Biochemist: The target is a nucleotidyl transferase domain-containing protein from Clostridia.

Target sequence: MKAVIMAGGKGTRLAPLTDNSPKPLMPIIDKPILRYIIELLKKHGITDISVTLGYKANQIIEAFGDGRELGVTLHYVVEREPLGTAGGVRGAAAGFKEDFMVISGDAYTDFNLTELMEFHKRHGRLVTIAATRVKNPSAFGVMLLNSAGKVRSFIEKPQVPISDIVSTGIYVFKKEILKKIPMGFQDFARDIFPTIPGQIYAKIMQGYWSDIGTLLSYYSTNYHVAEQSLCLAKR

Starting minibinder sequence: EREEEEEIRKVLKALEKLFRIFEEMFSEFAEQNSGNGEDDPEDIKMFKKAIEQFKNIIRRFEQVIAEEEREDRRR

Predicted structure:
Amino acid sequence: MKAVIMAGGKGTRLAPLTDNSPKPLMPIIDKPILRYIIELLKKHGITDISVTLGYKANQIIEAFGDGRELGVTLHYVVEREPLGTAGGVRGAAAGFKEDFMVISGDAYTDFNLTELMEFHKRHGRLVTIAATRVKNPSAFGVMLLNSAGKVRSFIEKPQVPISDIVSTGIYVFKKEILKKIPMGFQDFARDIFPTIPGQIYAKIMQGYWSDIGTLLSYYSTNYHVAEQSLCLAKR
Amino acid sequence: EREEEEEIRKVLKALEKLFRIFEEMFSEFAEQNSGNGEDDPEDIKMFKKAIEQFKNIIRRFEQVIAEEEREDRRR
Repeated sequence: MKAVIMAGGKGTRLAPLTDNSPKPLMPIIDKPILRYIIELLKKHGITDISVTLGYKANQIIEAFGDGRELGVTLHYVVEREPLGTAGGVRGAAAGFKEDFMVISGDAYTDFNLTELMEFHKRHGRLVTIAATRVKNPSAFGVMLLNSAGKVRSFIEKPQVPISDIVSTGIYVFKKEILKKIPMGFQDFARDIFPTIPGQIYAKIMQGYWSDIGTLLSYYSTNYHVAEQSLCLAKR
Repeated sequence: EREEEEEIRKVLKALEKLFRIFEEMFSEFAEQNSGNGEDDPEDIKMFKKAIEQFKNIIRRFEQVIAEEEREDRRR
């Protein structure tokens, strides 16, 4: 299975930390955010990785090269202007022959991606969303699921959320999704998912996830990773 | 073992750097939000809690290092 990492955003809510460095290069403890994502993909057997870039693309390319030192292959696709989540993926995944994963390079997670891929295979539909429960769902795509994980309702950033189950922006797609993405700026949540009712499943994942959208979430993620390091040292 | 000791010291250095950065950004946030008298005390409370938690995990790393140094001196 191939993956597309979305790593083109500036992360303006974290200025001044992002003034001279793009968000995927911000450290969590002693490693860039993007490195954690690459290592997670490799851990789950995904080593053919395309990375969509925008803001300060050259710094990211210089930091990671062709991916050989991390035991992966990195293919970079530099976007001259924002294309949205789906627009960027359409370009980066053009010509993919199989199902593929999409994940953000500026968020942190330790989700079991193998379980997500197995769930995707079992339901046989176009889209699998990694979901998690959060305390403040209004900033995310909020979902209602049936007992099999079929998405019955998806509302992007609702003022009054109907559940605490949110999309993490981590997806597994059948390659046929590419034919559902028009040219131009396209966002999965707002532009694509409403056009394919009945084709979307979500799995509520165990583990940690943060979009690192605020200074507090950046702190909380660093605290989490430090605690994991401390627990391993004490075993 | 030495590899574990070196990793713990490396993580502690990173935590100390991050703590200083976080404190500086909190001070800037507090200054920007205190000037109009309509501050959101919940945001300030959340930052103060985060700072205290960061201090606590730094102490826990220091305790692990101190235990390692005590074992070395017994040699």

Structural biologist: All structures and binding effects here are computed predictions, not experimental measurements.

Biochemist: The first trial changes the binder's arginine 60 to proline. What happens?

Structural biologist: The change is predicted to be damaging. Arg60, in the binder's second helix, forms a salt bridge with the target's Glu227 and lies against its Leu230. The variant has no reliable placement, plausibly because proline removes the charge and disrupts the helix. The starting design stays.

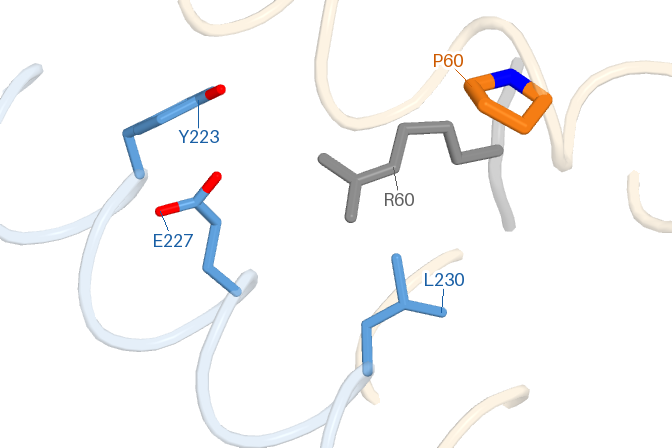
Arginine 60 (gray) to proline (orange), overlaid on the earlier pose, with target Tyr223, Glu227 and Leu230 in blue. Here and below, any dashes link polar atoms that lie close in one sampled model; the discussion ignores those that don't recur across predictions.

Biochemist: What about leucine 18 to arginine with glutamine 53 to lysine?

Structural biologist: This variant is expected to be a much stronger binder and becomes the best design so far. In the first helix, position 18 trades target Ile29 for Pro27 and Asn222, while position 53, in the second, stays against target Tyr223. Binder Glu7 also no longer sits near the target's like-charged Asp30. Arginine may suit its partly polar surroundings, but neither change can be credited alone.

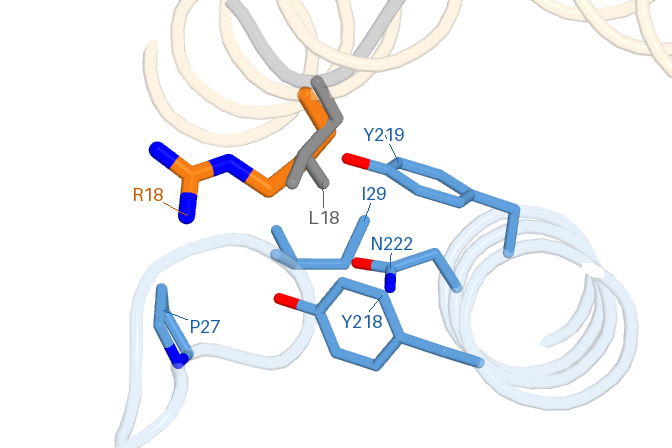
Leucine 18 to arginine, with target Pro27, Ile29 and Asn222.

Biochemist: And alanine 14 to valine with leucine 15 to methionine?

Structural biologist: Together they are predicted to be strongly deleterious. Binder Ala14 touches target Ile29 and Asp30, and its neighbor Leu15 meets target Ile29 and Ala226. No dependable complex emerges afterward. A branched valine might crowd the target's loop, though methionine could also be responsible.

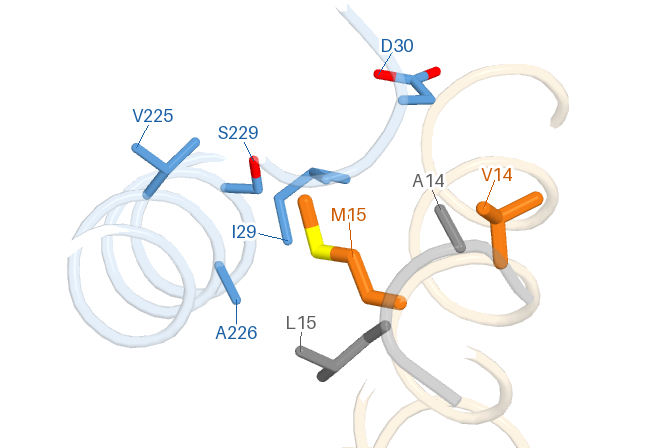
Alanine 14 to valine and leucine 15 to methionine, overlaid on the earlier pose, with target Ile29, Asp30 and Ala226.

Biochemist: How does leucine 15 to tryptophan fare alongside isoleucine 21 to leucine?

Structural biologist: A much weaker binder is expected, and its position on the target is uncertain. Binder Ile21 only grazes target Leu17 and Tyr219. Tryptophan may be too bulky for the space beside target Ile29 and Ala226, but this trial does not separate the changes.

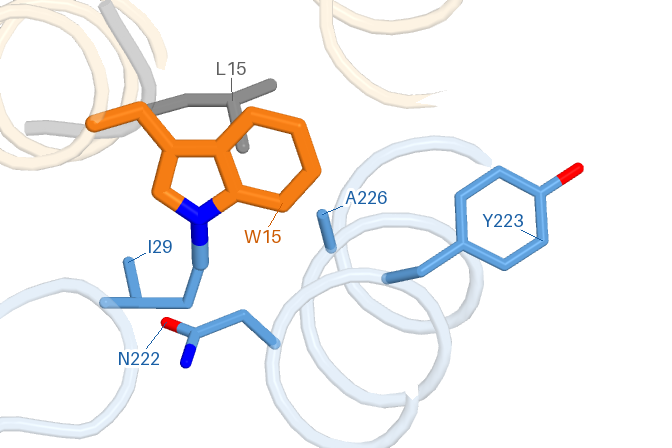
Leucine 15 to tryptophan, with target Ile29, Asn222, Tyr223 and Ala226.

Biochemist: What does valine 64 to phenylalanine do?

Structural biologist: It is predicted to be beneficial and is carried forward. From the second helix, valine reaches only the target's Leu230, whereas phenylalanine also reaches Ala233 and Lys234. The ring probably covers more nonpolar surface, outweighing a lost contact between binder Ile57 and target Ala226.

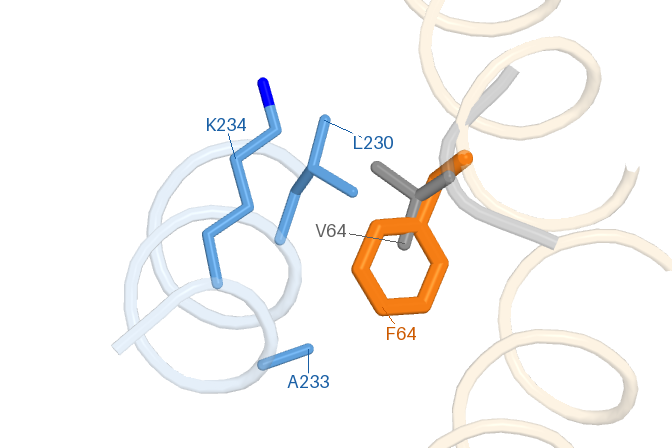
Valine 64 to phenylalanine, with target Leu230, Ala233 and Lys234.

Biochemist: And changing that phenylalanine 64 to tyrosine?

Structural biologist: The effect is predicted to be neutral, so Phe64 stays. Tyrosine keeps the same neighbors and adds a hydrogen bond to the backbone of target Ala233. That bond may merely repay the cost of taking the hydroxyl out of water.

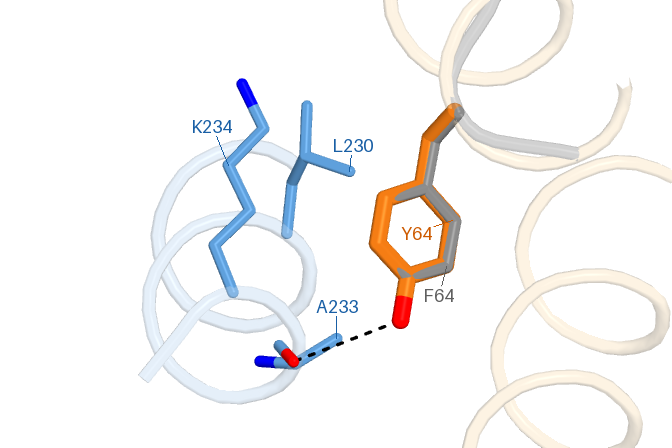
Phenylalanine 64 to tyrosine, with target Leu230, Ala233 and Lys234.

Biochemist: What comes of arginine 60 to tryptophan with phenylalanine 64 to alanine?

Structural biologist: The pair is predicted to be severely damaging, leaving no trustworthy bound arrangement. Tryptophan cannot replace the salt bridge to target Glu227, and alanine is presumably too short to span target Leu230, Ala233 and Lys234. Either loss could matter.

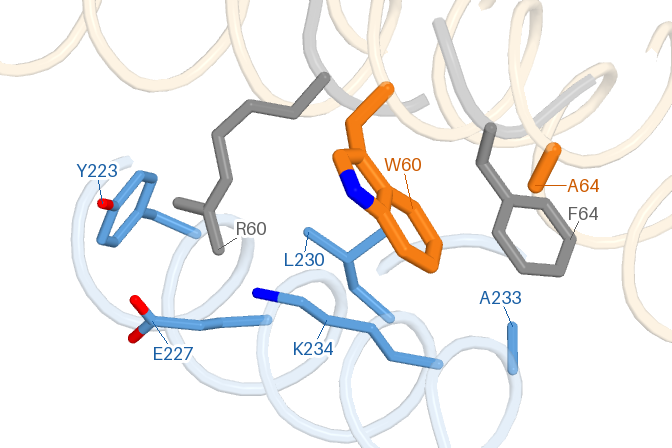
Arginine 60 to tryptophan and phenylalanine 64 to alanine, with target Glu227, Leu230, Ala233 and Lys234.

Biochemist: How about methionine 25 to alanine with phenylalanine 61 to glutamine?

Structural biologist: This design is expected to be a far weaker binder. Met25, in the binder's first helix, rests against target Pro16, Leu17 and Leu215, while Phe61, in the second, covers target Ala226 and Leu230. The variant cannot be placed with confidence, perhaps because both hydrophobic patches lose a partner at once.

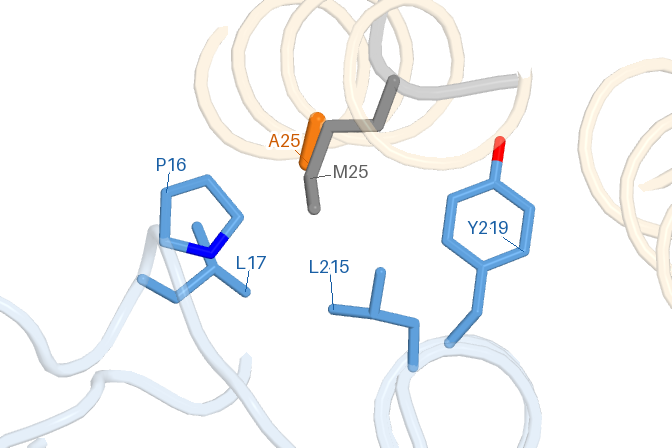
Methionine 25 to alanine, with target Pro16, Leu17 and Leu215.

Biochemist: What about leucine 15 to phenylalanine with phenylalanine 47 to leucine?

Structural biologist: These changes are predicted to be highly deleterious. In the best design so far, Leu15 touches target Ala226. Phenylalanine adds target Ile29, Asn222 and Tyr223, and binder Val11 gains contact with Ala226. In the second helix, however, Phe47 lies against target Leu215 and Leu216, while leucine only skims Leu216. That loss, or crowding at position 15, may outweigh the added contacts.

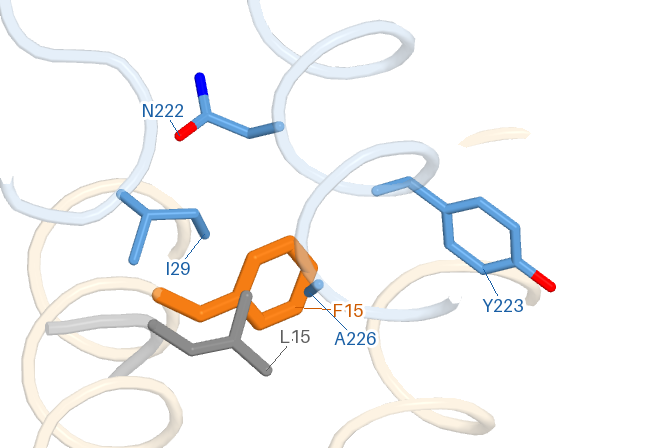
Leucine 15 to phenylalanine, with target Ile29, Asn222, Tyr223 and Ala226.

Biochemist: And phenylalanine 61 to valine?

Structural biologist: On its own, that is predicted to be very damaging. No convincing complex remains, which suggests that valine cannot fill the ring's place over target Ala226 and Leu230. Being hydrophobic seems insufficient here without the size to match.

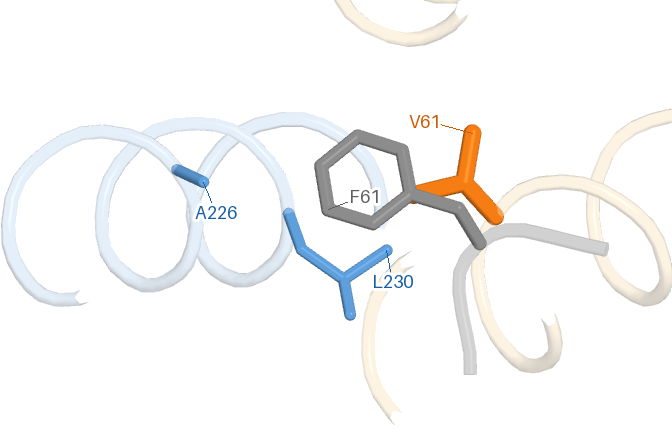
Phenylalanine 61 to valine, with target Ala226 and Leu230.

Biochemist: What happens with phenylalanine 54 to leucine and isoleucine 57 to valine?

Structural biologist: The result is expected to be a much weaker binder, with no well-defined placement. In the binder's second helix, Phe54 meets target Tyr219, and Ile57 meets target Tyr223 and Glu227. Both replacements are smaller and may leave gaps in the middle of the interface, though their separate effects are unknown.

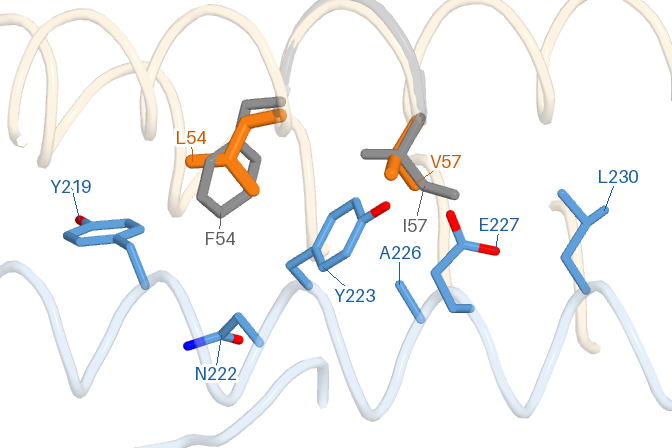
Phenylalanine 54 to leucine and isoleucine 57 to valine, with target Tyr219, Tyr223 and Glu227.

Biochemist: How do arginine 18 to glutamate and phenylalanine 64 to methionine fare?

Structural biologist: The combination is predicted to be strongly deleterious. Beforehand, binder Arg18 contacts target Pro27, Tyr219 and Asn222, and Phe64 spans target Leu230, Ala233 and Lys234. The new contacts are too uncertain to describe. The shorter, oppositely charged glutamate could be responsible, as could the missing ring.

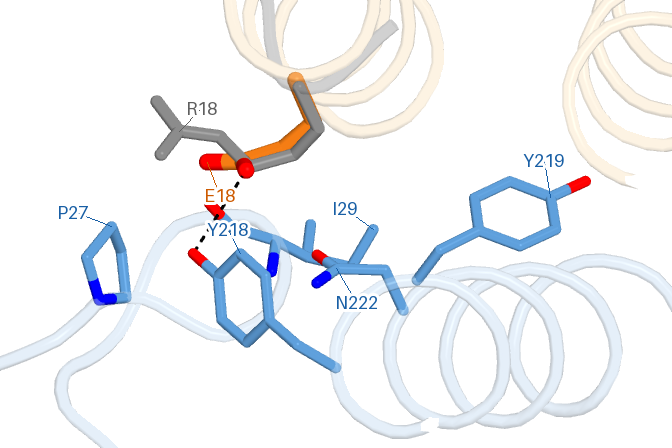
Arginine 18 to glutamate, with target Pro27, Tyr219 and Asn222.

Biochemist: What about phenylalanine 47 to glutamine?

Structural biologist: A weaker binder is expected. The ring sits against target Leu215 and Leu216, whereas glutamine finds no lasting partner, and binder Arg18 also loses touch with target Asn222. Those leucines appear to prefer a large nonpolar neighbor.

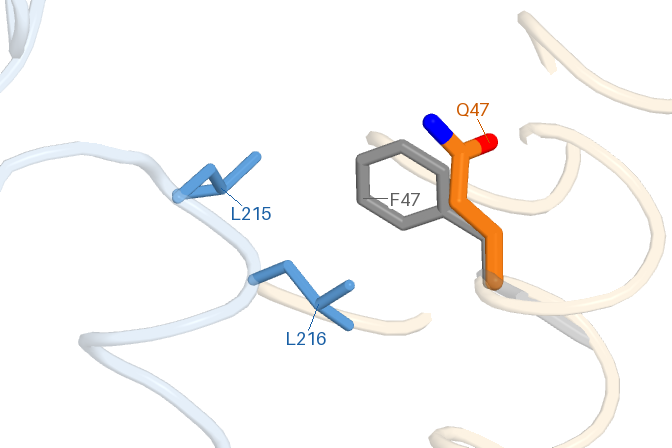
Phenylalanine 47 to glutamine, with target Leu215 and Leu216.

Biochemist: And arginine 18 to lysine?

Structural biologist: That change is predicted to be deleterious. Arginine lies against the target's Pro27, Tyr219 and Asn222. Lysine touches the target's Ile29 and Asn222, hydrogen bonds to Tyr218 and the backbones of Pro27 and Ile29, and makes a backbone hydrogen bond with Tyr219. Elsewhere, binder Leu15 gains target Ile29, and binder Ala14 loses target Asp30. These contacts do not readily explain the decline, but positive charge alone seems insufficient.

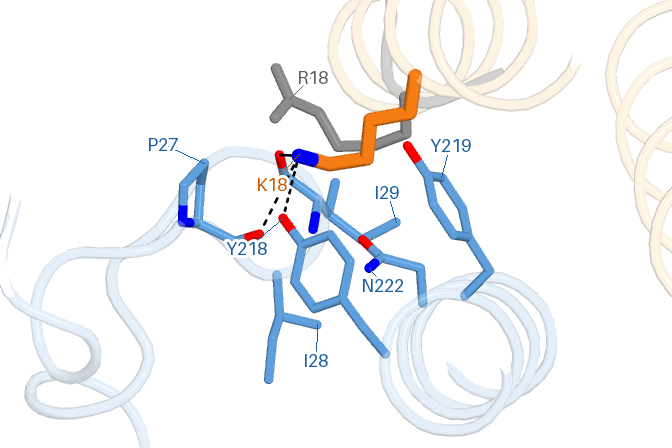
Arginine 18 to lysine, with target Pro27, Ile29, Tyr218, Tyr219 and Asn222.

Biochemist: What do glutamate 4 to arginine and alanine 50 to glutamate do?

Structural biologist: They are predicted to be advantageous, and both are kept. In the binder's second helix, Ala50 hardly reaches target Leu216. Glutamate rests against the target's Leu216 and Ser220 and hydrogen bonds to that serine's side chain and backbone. In the first helix, position 4 goes from brushing target Ala233 to sitting near the target's like-charged Arg235. The new hydrogen bonds are a plausible explanation, but neither change is tested alone.

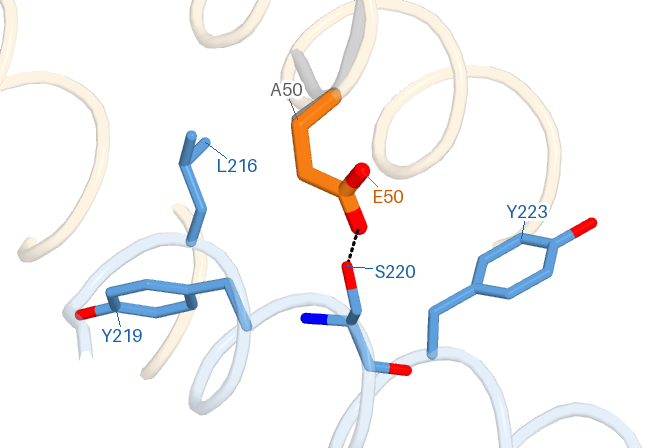
Alanine 50 to glutamate, with target Leu216 and Ser220.

Biochemist: Which design is best overall?

Structural biologist: The one carrying Arg4, Arg18, Glu50, Lys53 and Phe64. It is expected to be a much stronger binder than the start, and its interface is predicted with confidence.

Final sequence: EREREEEIRKVLKALEKRFRIFEEMFSEFAEQNSGNGEDDPEDIKMFKKEIEKFKNIIRRFEQFIAEEEREDRRR

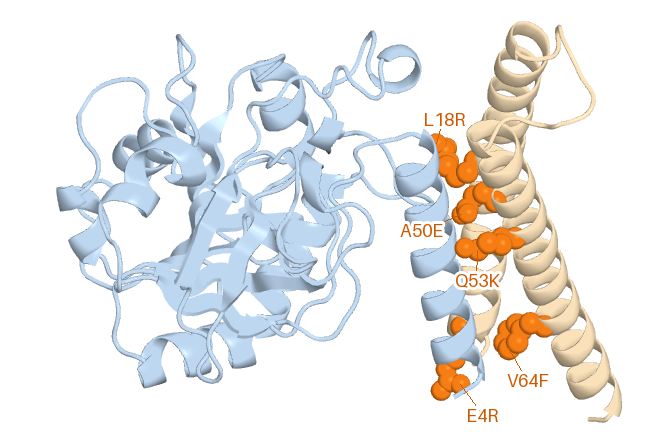
The final complex, with the target pale blue, the binder pale orange and side chains that differ from the start as orange spheres.

Biochemist: So what does this target want from a binder?

Structural biologist: The predictions favor two helices presenting a broad hydrophobic face. Single changes support aromatic rings at binder position 47 for target Leu216, at 61 for target Ala226 and Leu230, and at 64 for target Leu230, Ala233 and Lys234. Phenylalanine suits each, and tyrosine is tolerated at 64. Paired changes suggest, less firmly, keeping the binder's small Ala14 and nonpolar Leu15, Met25, Phe54 and Ile57.

Around that face, they favor binder Arg18 beside target Pro27 and Asn222, and Arg60 opposite target Glu227. Binder Glu50 at target Ser220 and Lys53 at target Tyr223 have support only as members of pairs. They disfavor proline at 60, lysine at 18, and smaller or polar replacements for the interface rings, and they give no reason to assume that extra contacts or hydrogen bonds alone improve a design.